Binder design against Giardia nicotinamidase

A tryptophan on a loop of Giardia nicotinamidase marks the site considered here, a mostly loop-built surface of aromatic and aliphatic side chains with several aspartates. The binder is a helical miniprotein of 65 residues.

Target sequence: MAALLIIDMQIDFCKGGALGINDGAEVIPFINQLRQSRHYDMVVITQDWHPPHHCSFASRYNKQPFTPYGDHDYLWPDHCVQDTPGAQLHPDLVVEKTDVRIRKGTKVDLDAYSCFGGTKLAQFLREHHIKTCDIVGLAFDFCVRYSAIDARREGFEVRVFREGSRPVDKDAVDIVIKELTELGVRVE

Starting binder: MTEEEYREAVRRMQRNLGIDDPEAEWIKKLSPEDRKAFREAMKRAYEKGHAWAMSAIVKLFYEKQ

In silico complex, binder last:
Amino acid sequence: MAALLIIDMQIDFCKGGALGINDGAEVIPFINQLRQSRHYDMVVITQDWHPPHHCSFASRYNKQPFTPYGDHDYLWPDHCVQDTPGAQLHPDLVVEKTDVRIRKGTKVDLDAYSCFGGTKLAQFLREHHIKTCDIVGLAFDFCVRYSAIDARREGFEVRVFREGSRPVDKDAVDIVIKELTELGVRVE
Amino acid sequence: MTEEEYREAVRRMQRNLGIDDPEAEWIKKLSPEDRKAFREAMKRAYEKGHAWAMSAIVKLFYEKQ
């Protein structure tokens, strides 16, 4: 059985958002068509869903963003804060009532890029007899990359669709593709 | 981080953000304190290879000008 994982298609990660990717929303038509044109037994939609004063946020420590603090190399601006507009899915993304919603980064003291980090997603997919994960969303070189790696390590067959993702850094694309293919991820 | 690496990193992140300023004139409009803070933050993110941090740093300071 196969799942489609749609990673972090949120307003804060698109043009104008707190951690925006200028061309991030361009993937949405491909993702919407993909979920209709291929058979998926499950569609999973992930969101960063941080509490106020998340451990990664400069606002927690009354510091400027991107200053070092404690064990943090740098602190982030607030992004994907629970119940704020920036944390919402992009309005053009098709969402169905049967879709599984996974919110991540919800604990004030835990930070992770992967949709498997600090979640029960791997166990949930196994309980539903999922063997294959197709992965799309944002960003190719971050949350998509690390979710694909974790899905492989959990024993799933993994495919990433390039047209369904965008990188923060276009120069990192070839390096990430090499990393993923060496781990047995199909990058199409 | 060399001056060429710095200019290239800024240009790449401007491209990611849709900022059309090839000479990065907006940096010259920052206060001396903000220019120093920007450069130090970019250097740290660059040395860690963390493009998303660099992109967010450019956005933050660009919005201050």
């Amino acid at each position: 059985m196969a799942a489609l994982l749609i990673i972090d298609m949120q307003i804060d990660f698109c043009k104008g958002g707190a951690l925006g990717i200028n061309d991030g929303a361009e993937v949405i038509p491909f993702i919407n068509q993909l979920r209709q044109s291929r058979h998926y037994d499950m569609v999973v939609i992930t969101q960063d869903w941080h509490p106020p004063h998340h451990c990664s946020f400069a606002s927690r420590y009354n510091k400027q963003p991107f200053t070092p603090y404690g064990d943090h190399d740098y602190l982030w601006p607030d992004h994907c804060v629970q119940d704020t507009p920036g944390a919402q899915l992009h309005p053009d993304l098709v969402v169905e009532k049967t879709d599984v919603r996974i919110r991540k980064g919800t604990k004030v003291d835990l930070d992770a890029y992967s949709c498997f980090g600090g979640t029960k997603l791997a166990q949930f997919l196994r309980e539903h007899h999922i063997k294959t994960c197709d992965i799309v969303g944002l960003a190719f070189d971050f949350c998509v990359r690390y979710s694909a790696i974790d899905a492989r390590r959990e024993g799933f067959e993994v495919r990433v669709f390039r047209e369904g993702s965008r990188p923060v850094d276009k120069d990192a694309v070839d390096i990430v593709i090499k990393e993923l293919t060496e781990l047995g991820v199909r990058v199409e | 981080m060399t001056e060429e690496e710095y200019r290239e990193a800024v240009r790449r992140m401007q491209r990611n953000l849709g900022i059309d300023d090839p000479e990065a004139e907006w940096i010259k409009k920052l206060s001396p304190e903000d220019r120093k803070a920007f450069r130090e933050a970019m250097k740290r993110a660059y040395e860690k290879g963390h493009a998303w941090a660099m992109s967010a740093i450019v956005k933050l300071f660009y919005e201050k000008q």

All structures are predicted, and each outcome rests on a computed interface score that no experiment has confirmed. Every candidate is made from, and compared with, the best design so far, called the template. Mutations are always in the binder, and target residues are identified as such.

Candidate 1 combines R12Y, A45W and A56I. R12 in helix 1 forms salt bridges with target D169 and D171, A45 in helix 3 grazes target Y74, and A56 in helix 4 rests on target F66. The predicted effect is strongly negative, and no reliable binding pose emerges. Lost charge pairing or crowding where the alanines sat could each be responsible.

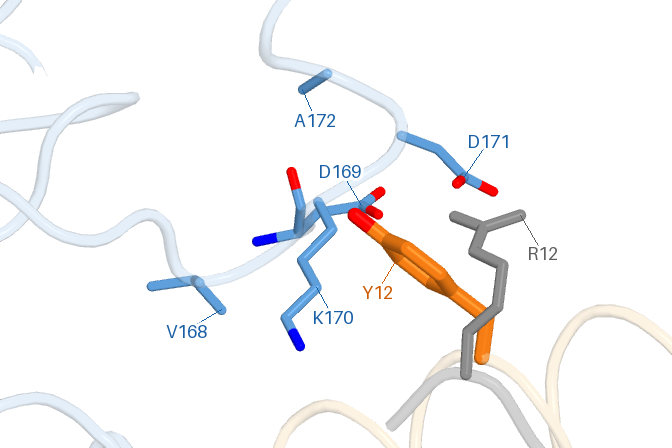
R12Y overlaid on the template pose near target D169 and D171, with the old side chain gray, the new one orange and target residues blue. In every panel, a dashed line is a polar contact in that particular model; the text follows the consensus of the predictions, so the two can differ.

Candidate 2 carries N16K, L17Q and K64E. In helix 1, N16 lies against target V168 and shares a backbone hydrogen bond with target N22, while L17 brushes target G20 and N22. K64 hardly reaches target Q64. This set is predicted to be severely damaging. The binder has no dependable placement, and a long lysine may fit poorly at position 16.

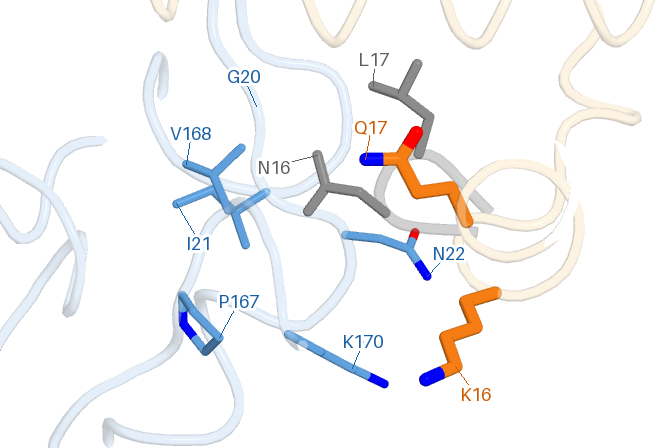
N16K and L17Q overlaid on the template pose near target G20, N22 and V168.

Candidate 3 pairs R44V with W52I. R44 in helix 3 touches target P68 and hydrogen-bonds to the backbone of target F66. W52 in helix 4 sits among target F13, L19, A139, F142 and V168, with a hydrogen bond to that leucine's backbone. The candidate is far inferior by the score, and its pose is uncertain. Isoleucine probably cannot fill the tryptophan's pocket, although R44V may contribute.

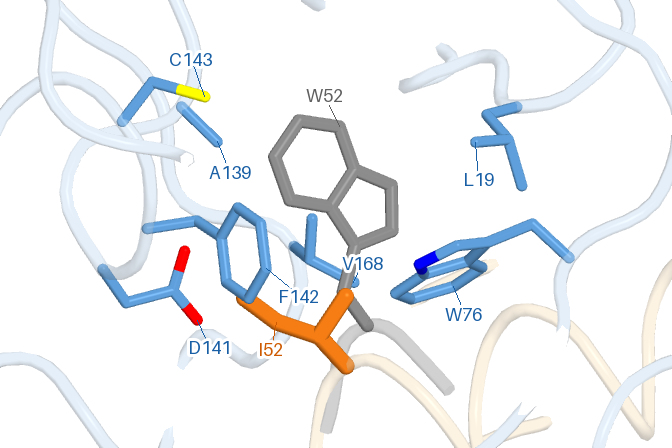
W52I among target L19, W76, A139, F142 and V168.

Candidate 4 introduces S55Y and L60Q in helix 4. S55 only skims target G20 and V168, and L60 packs against target P65 and F66. The modelled interface improves greatly, making this the template. Y55 covers target I21 and V168 and hydrogen-bonds to the backbone of target N22, while Q60 makes little contact. Binder N16 gains hydrogen bonds to target D169 and the K170 backbone. The tyrosine likely fills space that serine left open, though neither mutation is tried alone.

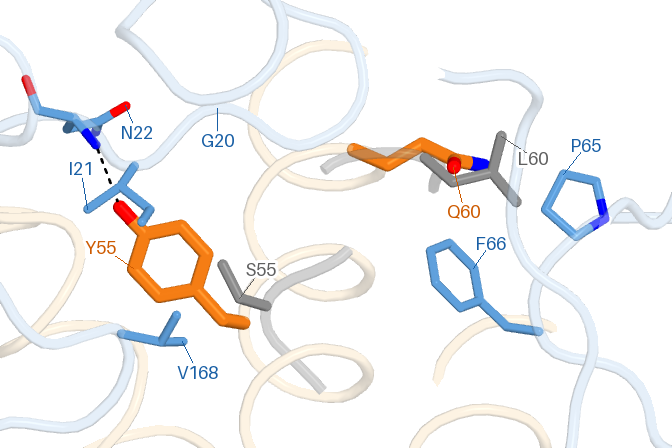
S55Y and L60Q with target I21, N22, P65, F66 and V168.

Candidate 5 makes R12H and A51Y. R12 pairs with target D169 and D171, and A51 in helix 4 lies against the first of these aspartates. Predicted affinity falls, so the template stands. H12 keeps hydrogen bonds but loses the salt bridges. Y51 reaches target D141, F142 and V168, while binder W52 loses touch with target A139. The added contacts apparently do not repay weaker charge pairing or a disturbed pocket.

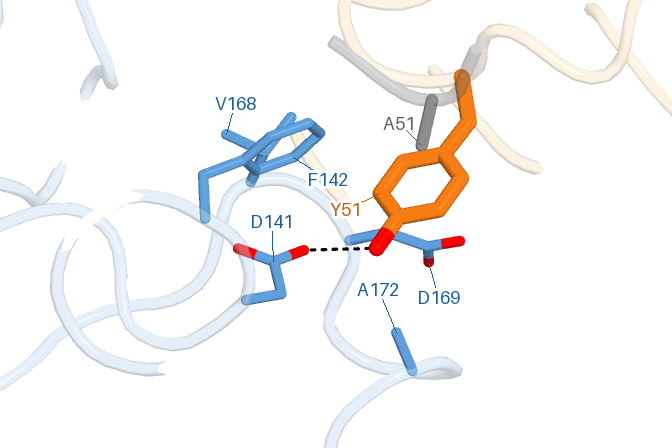
A51Y beside target D141, F142, V168 and D169.

Candidate 6 has L17F and Y55E. The backbone of L17 hydrogen-bonds to target N22, and Y55 spans target I21 and V168. The modelled interface deteriorates sharply, leaving no credible pose. A charged glutamate seems a poor cover for those nonpolar residues, and the larger ring at position 17 may add to the cost.

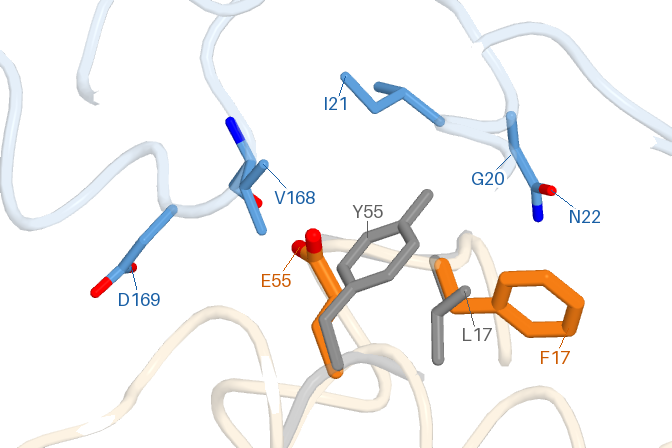
Y55E and L17F overlaid on the template pose near target I21, N22 and V168.

Candidate 7 joins M13A to A56K. M13 in helix 1 now scarcely meets target D169, and A56 sits against target F66. The pair is predicted to be highly damaging, and the model cannot place the binder with confidence. Lysine may force bulk and charge into a nonpolar contact, or losing methionine may loosen the binder's own fold.

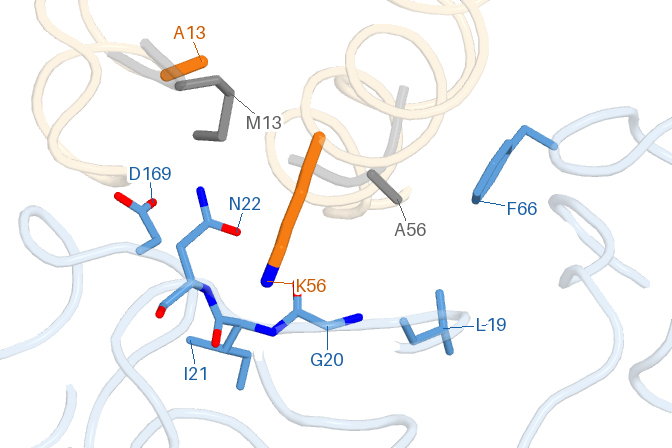
A56K and M13A overlaid on the template pose near target L19, F66 and D169.

Candidate 8 alters helix 4 with I57V, K59S and Q60I. I57 packs against target F66, which Q60 just grazes, and K59 lightly touches target G16, G17, G20 and N22. By the score, the result is inferior. V57 and I60 both meet the phenylalanine, while S59 has no steady partner. These modest contact changes do not clearly explain the decline.

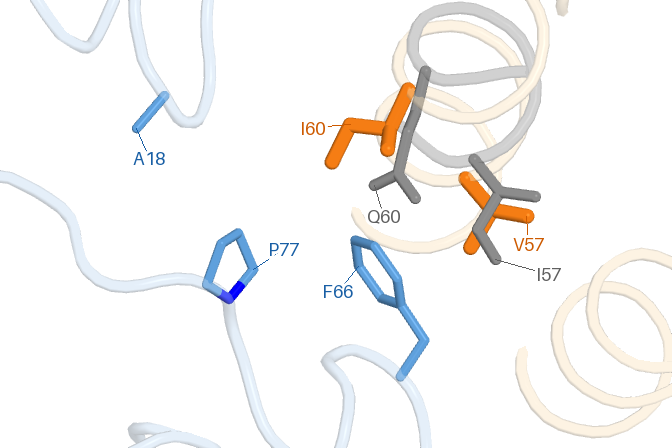
Q60I and I57V around target F66.

Candidate 9 brings together R44G and K59Q. R44 touches target P68 and bonds to the backbone of target F66, whereas K59 only brushes the loop around target G20. The combination is predicted to be advantageous and becomes the template. Q59 hydrogen-bonds to target N22 and the G20 backbone. The backbones of binder G44 and A45 bond to target Y74, although binder K48 loses its salt bridge to target D73. Glutamine's amide plausibly suits the polar loop, and glycine may let helix 3 approach the tyrosine.

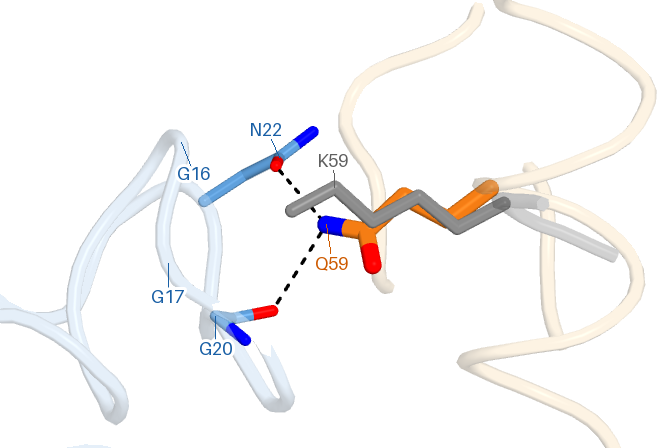
K59Q beside target G16, G17, G20 and N22.

Candidate 10 comprises A24G, H50D and E63K. H50, in the loop before helix 4, packs against target Y74 and W76. Neither A24 nor E63 has a steady target contact. Predicted affinity rises, and all three mutations enter the template. D50 keeps the packing and adds a hydrogen bond to target Y74. Binder W52 bonds again to the target L19 backbone, and binder A53 and Q60 settle against target W76 and F66, respectively. As the only mutation touching the target, H50D is the likeliest cause, but indirect effects remain possible.

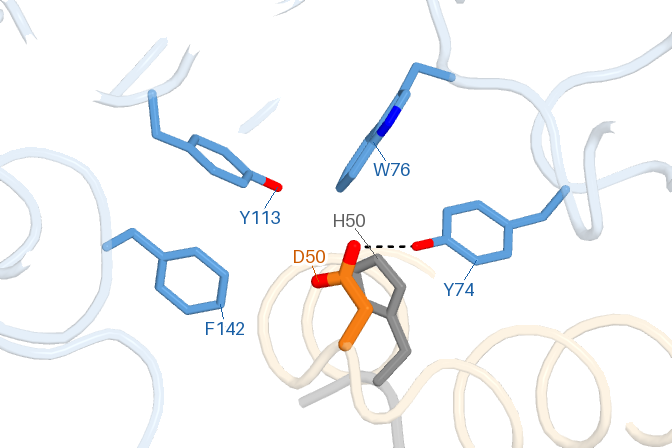
H50D with target Y74, W76, Y113 and F142.

Candidate 11 applies N16D and Y55F. N16 hydrogen-bonds to target D169 and the K170 backbone. Y55 covers target I21 and V168 and bonds to the backbone of target N22. Despite the similar shapes, the predicted effect is heavily negative, and no trustworthy pose remains. Aspartate would face a like charge and phenylalanine lacks the hydroxyl, so either could be at fault.

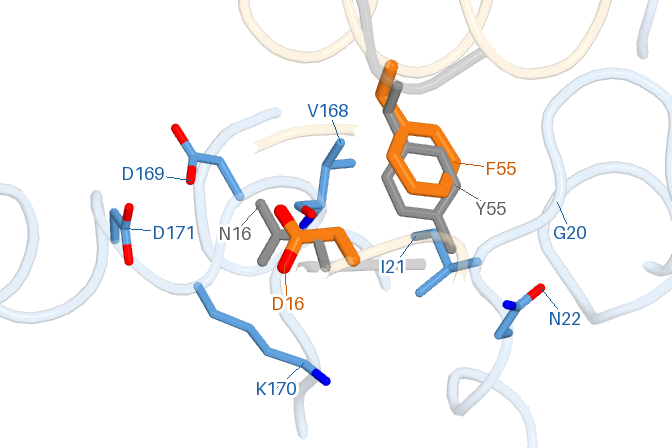
N16D and Y55F near target I21, N22, V168, D169 and K170.

Candidate 12 contains L17Y and Y55N. L17 meets target N22 through its backbone, while Y55 lies across target I21 and V168. The modelled interface deteriorates markedly. Y17 adds packing on target N22, but N55 retains only the valine contact. Binder Q59 loses its bond to target N22, and binder D50 loses its aromatic packing. Asparagine looks too small to replace the ring, and Y17 may disturb the neighboring bonds.

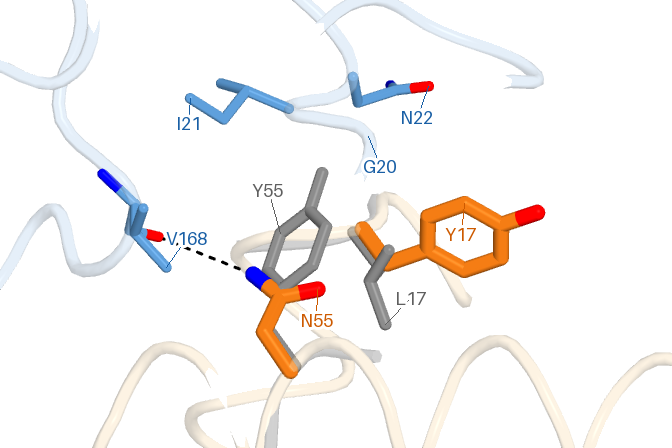
Y55N and L17Y beside target G20, I21, N22 and V168.

Candidate 13 couples N16K with A56D. N16 bonds to target D169 and K170, and A56 rests on target F66. Predicted affinity falls steeply, with no convincing pose. Lysine might be expected to suit the nearby aspartate, but its length may spoil the fit that asparagine achieves. A carboxylate against the phenylalanine is an equally plausible cause.

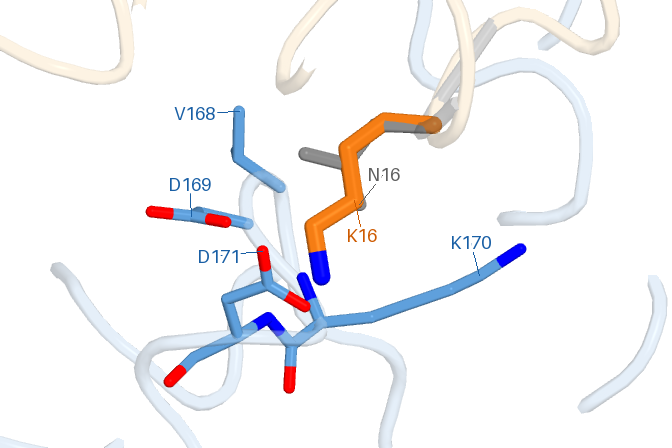
N16K overlaid on the template pose near target V168, D169, K170 and D171.

Candidate 14 uses L17Y and G44F. L17 makes its backbone bond to target N22, and G44 now barely reaches target D73 and Y74. This design is much inferior by the score. F44 packs against target P68, D73 and Y74, and Y17 against target N22. As in candidate 12, binder Q59 loses its bond to that asparagine and binder D50 leaves target W76. The shared L17Y may therefore be disruptive, though F44 could also shift the binder.

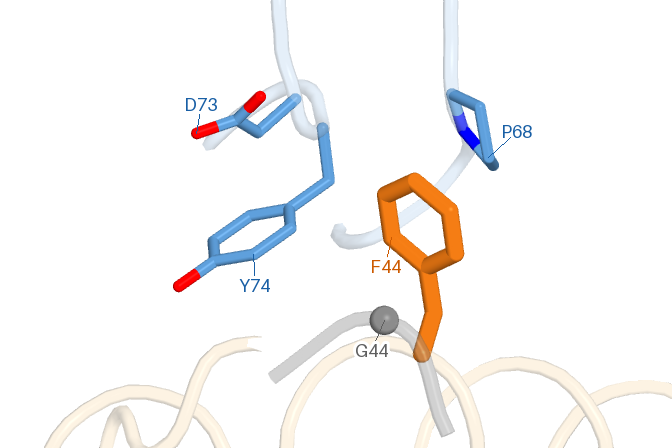
G44F beside target P68, D73 and Y74.

Candidate 15 makes N16E and W52I. N16 hydrogen-bonds at target D169 and K170, and the pocket around W52 now also includes target I21 and W76. The predicted effect is very negative, and the binder's position is unresolved. Glutamate probably repels the aspartate, while isoleucine gives up both the indole's broad surface and its hydrogen-bond donor.

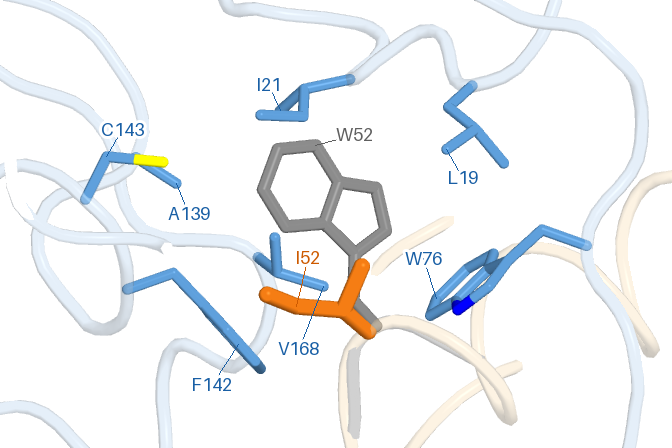
W52I overlaid on the template pose among target L19, I21, W76, F142 and V168.

Candidate 16 carries R15I and G44Q. R15 in helix 1 forms a salt bridge with target D171, and G44 lies at the fringe of target D73 and Y74. These mutations are predicted to be seriously damaging. The binder adopts a different pose, in which neither new residue holds a steady contact. Losing the salt bridge may release helix 1, but the glutamine's role cannot be separated.

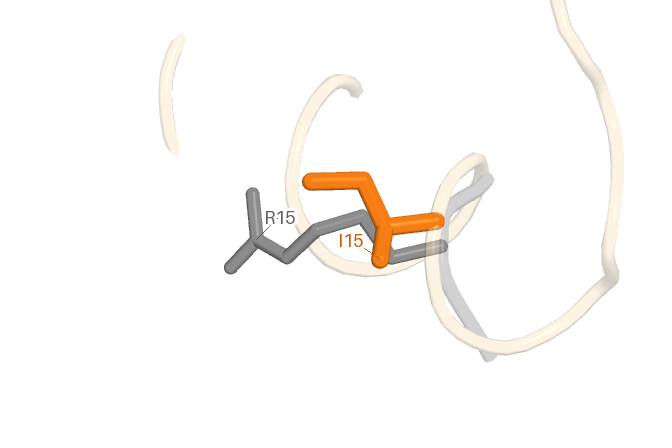
R15I with the template overlaid on the candidate's pose, and no target residue near enough to be drawn.

Candidate 17 places isoleucine twice, with L17I and A56I. L17 bonds through its backbone to target N22, and A56 touches target F66. Predicted affinity falls, and the template is retained. I17 preserves the backbone bond and I56 additionally reaches target L19, but binder Q60 loses contact with target F66. The branched side chain at position 56 may nudge helix 4 away from the ring.

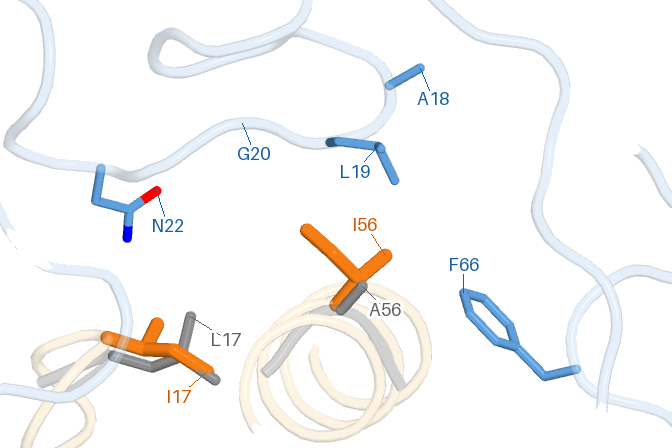
A56I and L17I near target L19, G20, N22 and F66.

Candidate 18 combines A51L and Q59T. A51 fits against target F142 and D169, and Q59 hydrogen-bonds to target G20 and N22. The modelled interface deteriorates severely, and no reliable pose is found. Leucine may crowd the mouth of the pocket, and threonine is probably too short to keep both bonds.

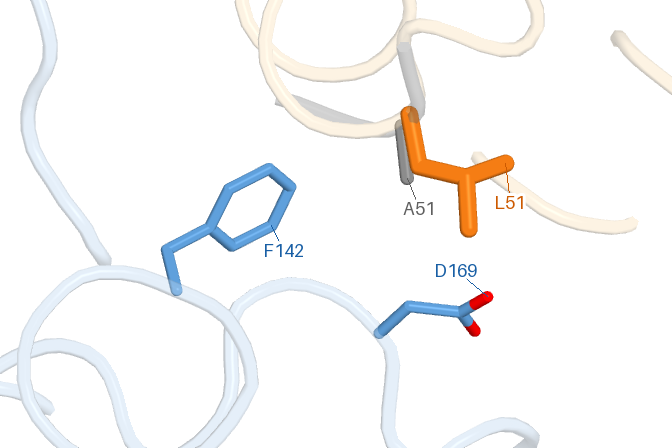
A51L beside target F142 and D169.

The best design overall is candidate 10, which carries A24G, R44G, H50D, S55Y, K59Q, L60Q and E63K. It is far superior to the starting binder by the score, and its interface is confidently predicted.

Final binder: MTEEEYREAVRRMQRNLGIDDPEGEWIKKLSPEDRKAFREAMKGAYEKGDAWAMYAIVQQFYKKQ

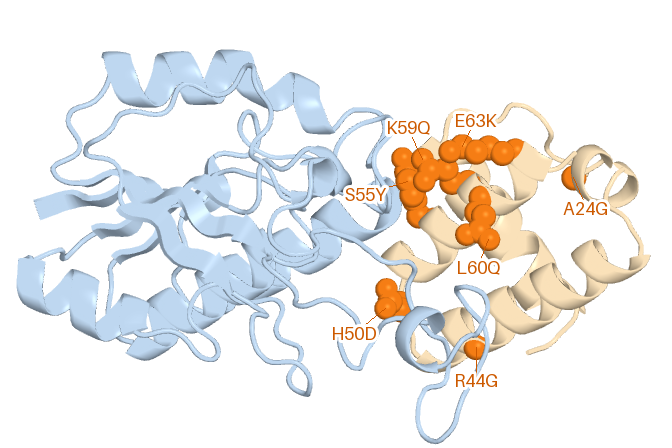
The final complex, with the target pale blue, the binder pale orange and the side chains that differ from the start as orange spheres.

Because mutations always come in groups, the preferences at single positions are inferences. The predictions favor an interface centered on helix 4, with binder W52 filling the pocket lined by target F13, L19, I21, W76, A139, F142 and V168. Beside it, tyrosine at binder position 55 covers nonpolar surface and hydrogen-bonds to the loop, and glutamine at 59 reaches target G20 and N22. Small alanines suit binder positions 51 and 56, with A56, I57 and Q60 gathered on target F66. Around target Y74, the favored binder residues are aspartate at 50 and glycine at 44.

Along helix 1, the predictions favor arginines at 12 and 15 facing target D169 and D171, a neutral asparagine at 16, and leucine at 17. They argue against shrinking W52 or Y55, shortening Q59, putting either charge at 16 or 56, and adding bulk at 17, 44, 51 or 56, even where the larger side chain makes new contacts.